# Fitting a helical minibinder to a TetR/AcrR regulator

The surface this binder covers is mostly helical, a stretch of hydrophobic side chains with charged and polar residues around it. It belongs to a TetR/AcrR family transcriptional regulator from Enterocloster aldenensis, and the 69-residue minibinder lays two helices across it.

Target sequence: MSDELYSNVLNDIVAILNEDTALSIDKKIHEIMHAFIMGLCGEPEMVKAIMYSGINVIFANNSDNSTPNNPGISMLDNIFAVGIAQNVFKPNIANTSWMIISALLGFTISLIDNQLHLTDNFNQLVDDFVQILLGGILQ

Starting binder: MTKEELREELREAAQEAVDAFEEAEEEAEEAEETIEDEDEFLDVLLETFLDALTEAFKALRKAYRKRKQ

This is the structural model for those sequences.
Amino acid sequence: MSDELYSNVLNDIVAILNEDTALSIDKKIHEIMHAFIMGLCGEPEMVKAIMYSGINVIFANNSDNSTPNNPGISMLDNIFAVGIAQNVFKPNIANTSWMIISALLGFTISLIDNQLHLTDNFNQLVDDFVQILLGGILQ
Amino acid sequence: MTKEELREELREAAQEAVDAFEEAEEEAEEAEETIEDEDEFLDVLLETFLDALTEAFKALRKAYRKRKQ
């Protein structure tokens, strides 16, 4: 995918999230997971270079700090805790954000390695996978 | 650009991604102190996370594309 196409997808998602609309939390989460997969699939050679070279950019900790938590994972765990308190998410997903990210990454790599991101079925595969994950997360 | 130079650029971009999520955590703490509506707070958390994720992807893509461009 070109930079122009990738930027347009992210801009559309950000615009939806910034609108004063009745967009439900489940749809917002769907759009975020969709953007994660689509964004990475738009850069397949970059994704391969990162994931198979041993650089962990998504779970990276501050290298100058013995801090135990990756800030992206920490923030996602906070989102899960808030959603559990609001009865939006199932209570059994507390502290499982790293599993969800691992699932999204593993699916993305599988799509790329099998060249499924280049097929007519790509969007349906992404939608199906996101619905499977939401079934495990949403109350 | 050599393979080792690419890895170094990607490590720098990974640090920028960490910084974006650290900033997002700070914004979330401020929102928790100021936003009383639980639905609004969860919305802000999701939007702040997406913004940080977008910045992280841009940093990684920029670093990788120096090699390709």

Every structure here, and every verdict on whether binding rises, falls or holds, is computed rather than measured. Each variant makes replacements in the incumbent, the best binder so far.

## Helix 1 and the middle of helix 2

Does F21→N bind more tightly or more loosely than the starting design?

Result: Far more loosely, by prediction. On helix 1, F21 rests against target P71 and G72. Asparagine finds no lasting partner, the binder shifts, and its V18 and E22 also leave P71. The ring probably helps seat this helix.

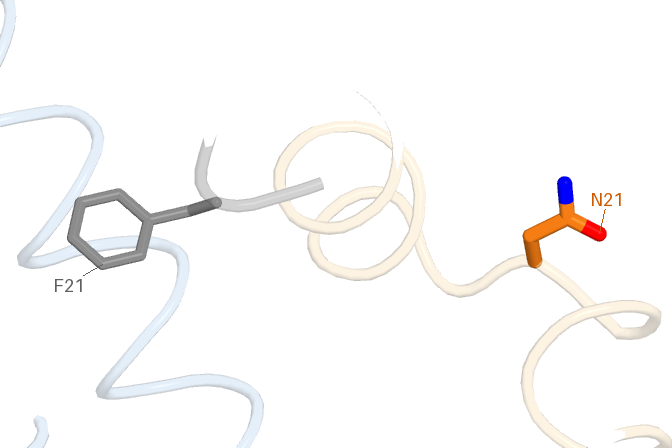
F21→N, with the old binder overlaid on the new pose and no target residue near enough to draw; close-ups show old side chains gray, new ones orange and target residues blue. The close-ups each come from a single predicted structure, whose polar contacts are dashed; some don't hold up in repeat predictions, and the text doesn't count them.

Could L46→I + F57→I give the binder a tighter hold?

Result: No, the predicted hold stays similar, and the pair is not kept. On helix 2, L46 nestles among target I25, K28, I29, I32 and I79, while F57 meets target Y6, G39 and L40. Both isoleucines merely graze the target, so the contacts leave this tolerance unexplained.

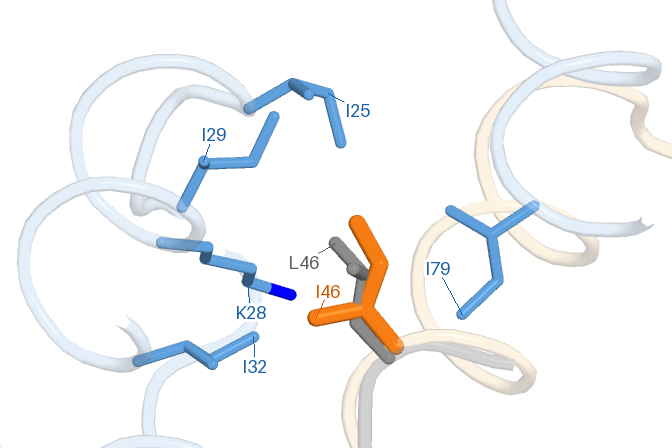
L46→I beside target I25, K28, I29, I32 and I79.

How does E22→F affect the favourability of binding?

Result: It drops sharply in the prediction. E22 on helix 1 lies against target P71, but the variant cannot be placed reliably. A bulky ring may be hard to accommodate there.

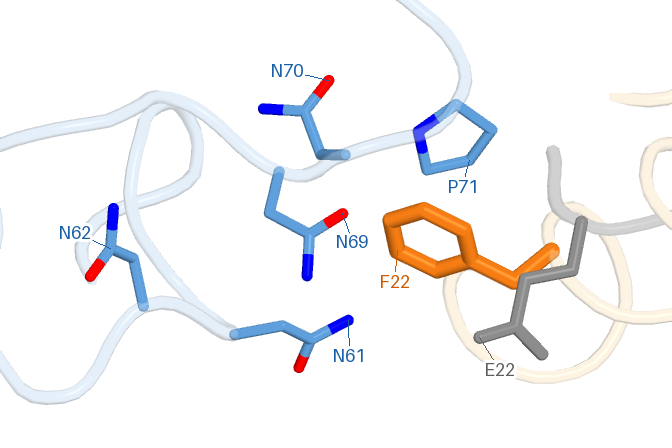
E22→F near target N61, N62, N69, N70 and P71.

Is binding tighter or looser with E25→Y?

Result: Looser, as modelled. E25 touches target P71 and hydrogen-bonds to target S74. Tyrosine leans on target S74 and M75 without that bond, apparently a poor exchange.

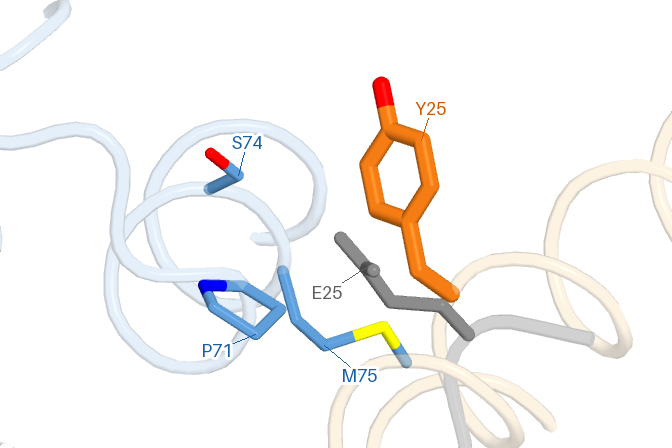
E25→Y beside target P71, S74 and M75.

Could L10→F strengthen the grip?

Result: Yes, a tighter grip is predicted, and this becomes the incumbent. Early in helix 1, the binder's L10 contacts target I50 and I55. Phenylalanine keeps both and adds target A49, while binder K3 and L6 reach target Y52 and A49, respectively. The larger ring seems to fill this hydrophobic patch better.

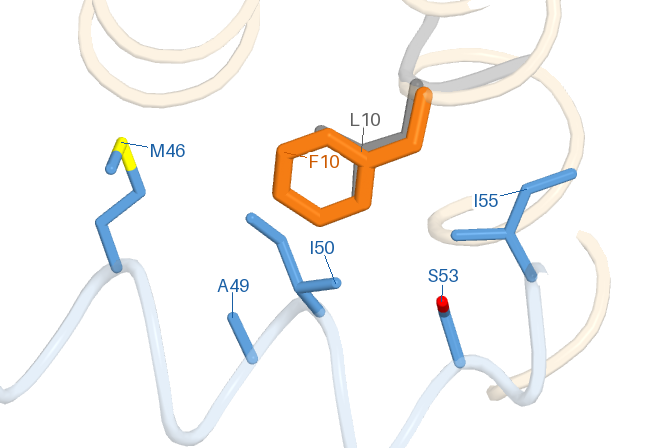
L10→F among target M46, A49, I50, S53 and I55.

## Along helix 2

What does L42→Y + F49→Y do to the favourability of binding?

Result: Computed favourability falls steeply. L42 sits against target I25, V82 and Q86, and F49 against target M75, L76 and I79. The variant has no dependable placement. Extra bulk and hydroxyls may suit these largely greasy sites poorly, though neither replacement is tested alone.

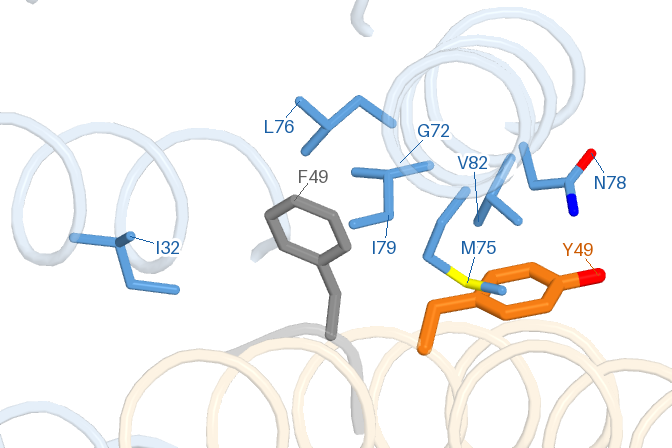
F49→Y near target I32, M75, L76 and I79.

Does Y64→T bind more tightly or more loosely than the incumbent?

Result: Much more loosely, by prediction. Late in helix 2, Y64 spans target E45, M46 and A49. Threonine only brushes the latter two, and binder R7 loses its hydrogen bond to the backbone of target S53. The short side chain probably lacks the reach to secure this end.

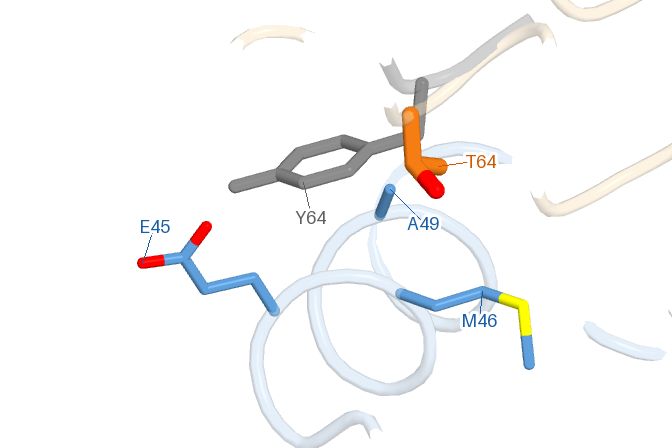
Y64→T beside target E45, M46 and A49.

Could R61→K + Y64→E tighten the hold?

Result: No, a far looser hold is expected. Lysine preserves arginine's hydrogen bond to target S7 but gives up target D3 and E43. Glutamate at 64 retains only target M46. This fits a need for the ring at 64, although both replacements may contribute.

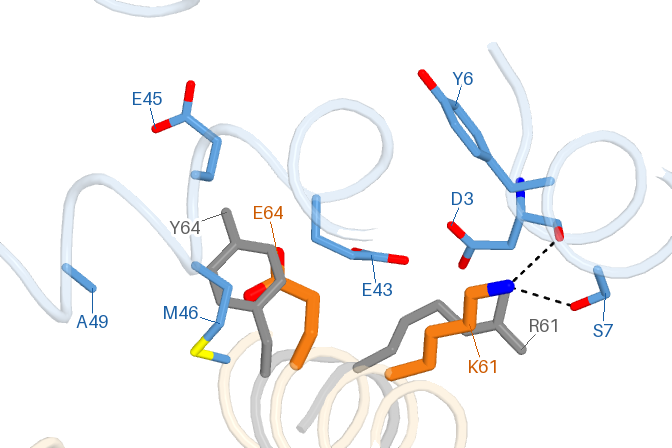
R61→K + Y64→E near target D3, S7, E43, E45, M46 and A49.

How does binding favourability respond to A24→M + L45→P?

Result: It plunges in the calculation. A24 on helix 1 touches target M75, and L45 touches target I79 and V82. No trustworthy arrangement emerges for the variant. Methionine could crowd its site, and proline, lacking a backbone NH, could disrupt helix 2.

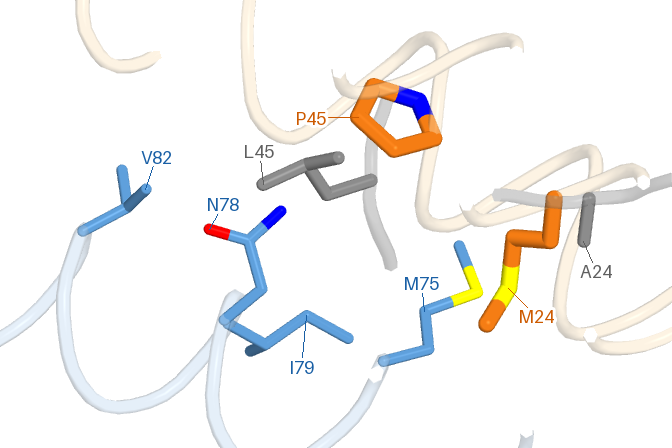
A24→M + L45→P overlaid on the earlier pose, with target M75, N78, I79 and V82.

Is D39→L + R65→D a tighter or a looser binder?

Result: Far looser, as computed. D39 only skims target Q86, whereas R65 forms salt bridges with target D3 and E43. The variant's placement is uncertain, but repulsion between the new aspartate and those acids is a plausible cause.

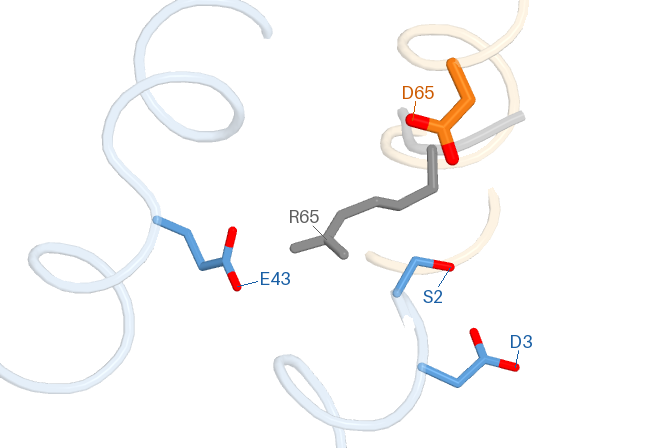
R65→D near target S2, D3 and E43.

## Around target P71, M75 and V82

Could F41→Y improve the grip?

Result: No, the modelled grip stays similar, and the incumbent stands. Either ring on helix 2 rests on target V82, suggesting there is room for the hydroxyl but little use for it.

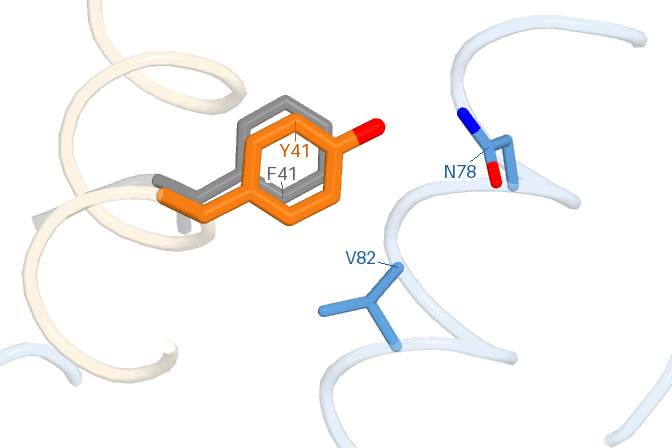
F41→Y beside target N78 and V82.

How is the favourability of binding affected by V18→F?

Result: It is essentially unaffected in the prediction, so valine stays. Both residues touch target P71 from helix 1, and phenylalanine trades target A60 for N61 and N69. These polar neighbours may offer a ring little reward.

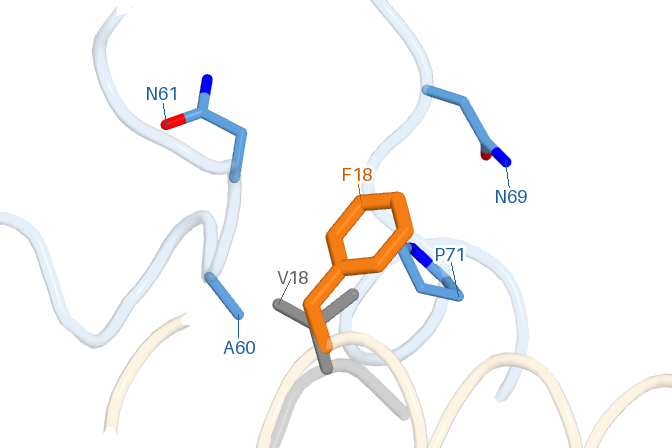
V18→F beside target A60, N61, N69 and P71.

Does A24→D tighten or loosen binding?

Result: It loosens predicted binding greatly. Alanine tucks against target M75, while aspartate makes no stable contact and the binder sits differently. Burying a charge against methionine is probably too costly.

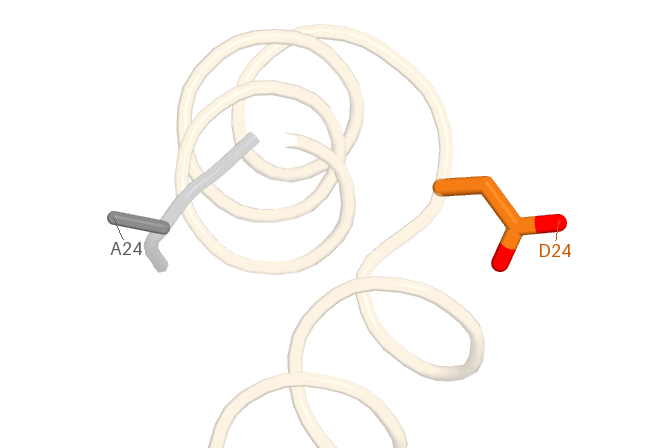
A24→D, with the old binder overlaid on the new pose and no target residue near enough to draw.

## The ends and edges of the interface

Could K3→M + E38→Q give a firmer hold?

Result: No, the computed hold is looser. Glutamine, at the start of helix 2, preserves the packing and backbone hydrogen bond with target Q86. Methionine loses lysine's contacts with target Y52 and S53, which points tentatively to position 3.

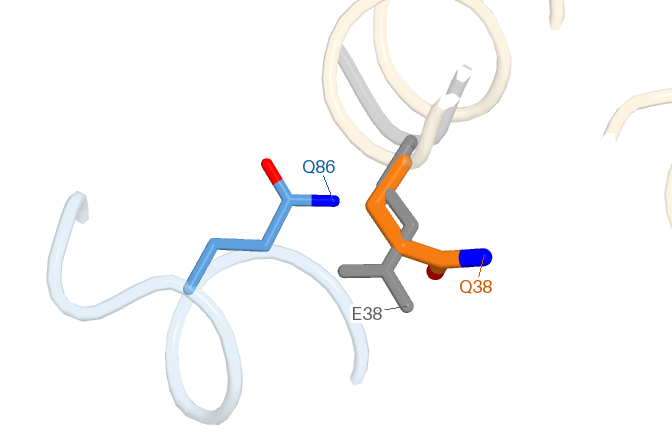
E38→Q beside target Q86.

What happens to binding favourability with E38→P + L60→F?

Result: It goes up in the prediction, and both replacements join F10 in the incumbent. Proline still touches target Q86, without the hydrogen bond. F60 keeps target I50 but loses V57, while nearby binder F57 exchanges target F36 for G39 and E43. Proline may suit the first turn of a helix, and the ring may adjust local packing, but their effects cannot be separated.

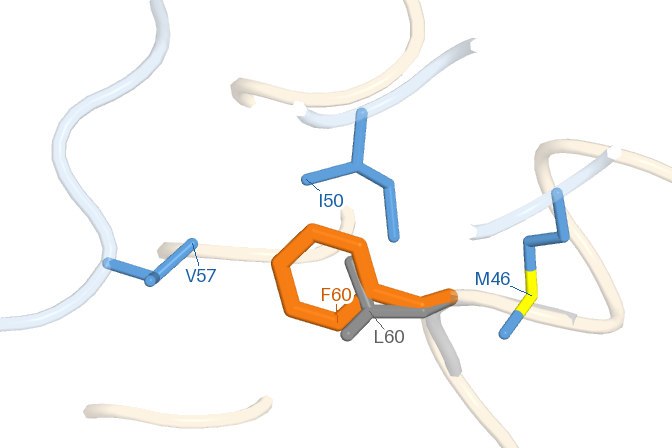
L60→F near target M46, I50 and V57.

On this incumbent, does F41→Y bind more tightly or more loosely?

Result: Neither; it is predicted to bind about as well and is not kept. Once again, both rings meet target V82, and the hydroxyl adds no contact.

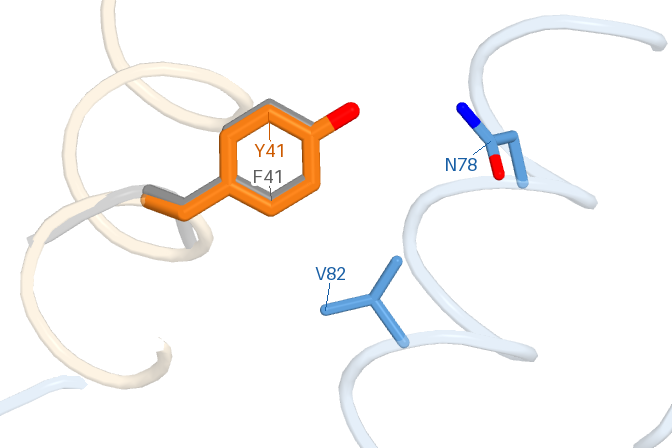
F41→Y with target N78 and V82.

Could V18→F + R67→A tighten the grip?

Result: No, the expected grip is similar, and the incumbent remains. Position 18 keeps target P71, and neither residue at 67 engages the target steadily. Binder R65 loses its salt bridge to target E43 with no evident net cost.

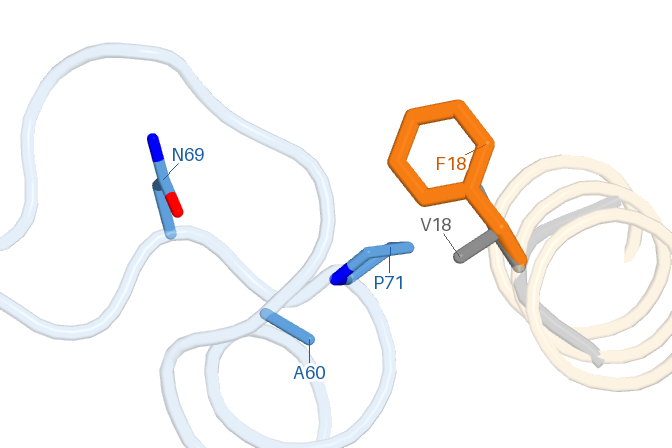
V18→F beside target A60, N69 and P71.

How does K3→L + E22→R change the favourability of binding?

Result: Hardly at all, as modelled, so neither is adopted. Leucine maintains contact with target Y52 and S53, and arginine with target P71. Tolerance of a charge reversal at 22 suggests that a flexible chain matters more there than its charge.

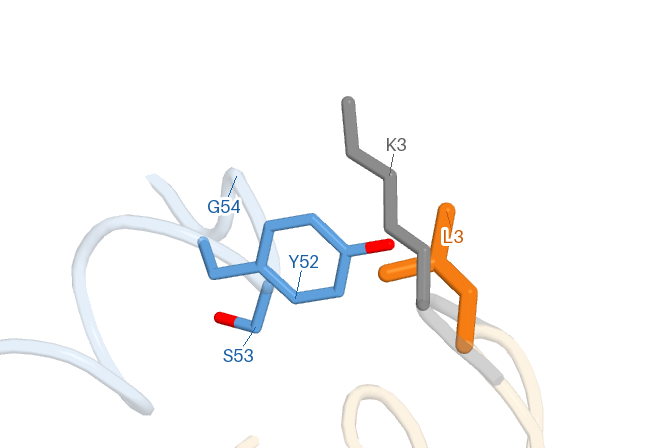
K3→L beside target Y52, S53 and G54.

Is binding tighter or looser with V18→M + K68→L?

Result: Neither; predicted binding is about the same, and the incumbent stays. Methionine keeps target P71 and adds A60, while position 68 has no steady partner before or after. Binder R65 again lets go of target E43.

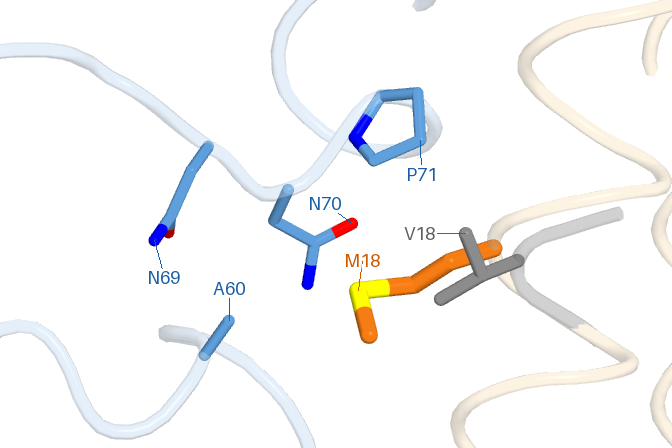
V18→M beside target A60, N69, N70 and P71.

## What this target wants

The best design overall carries L10→F + E38→P + L60→F. It is predicted to bind better than the start, with a confidently modelled interface.

Final binder: MTKEELREEFREAAQEAVDAFEEAEEEAEEAEETIEDPDEFLDVLLETFLDALTEAFKAFRKAYRKRKQ

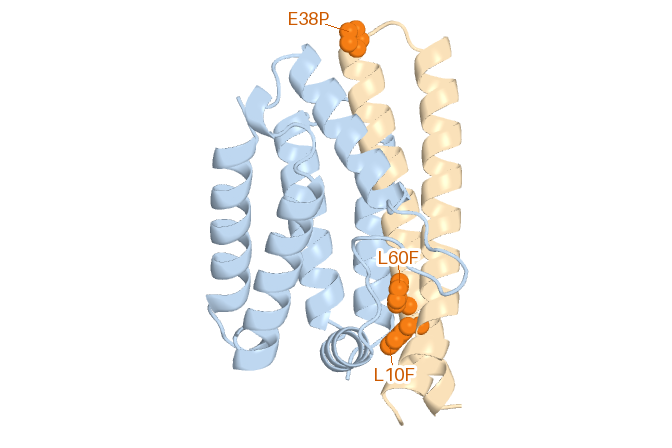
The final complex, with the target pale blue, the binder pale orange and the side chains of L10→F + E38→P + L60→F as orange spheres.

The predictions favor a hydrophobic face on helix 2, where binder L42, L45, L46, F49 and L50 cover the patch around target I25, I32, I79 and V82. They also favor aromatic rings on the binder at 10, against target A49, I50 and I55; at 21, against target P71 and G72; and at 64, across target E45, M46 and A49. Proline at 38 and phenylalanine at 60 are favored as a pair.

Elsewhere on the binder, they support a small nonpolar residue at 24, a flexible charged one at 22, glutamate at 25 and, less certainly, arginines at 61 and 65 facing the target's acids. Positions 18 and 41 accept some extra bulk without predicted gain. The changes to avoid are shrinking the rings at 21 or 64, putting aspartate at 24, and adding aromatics at 22 or 25. Paired replacements also cast doubt on tyrosines at 42 and 49, proline at 45 and an acid at 65.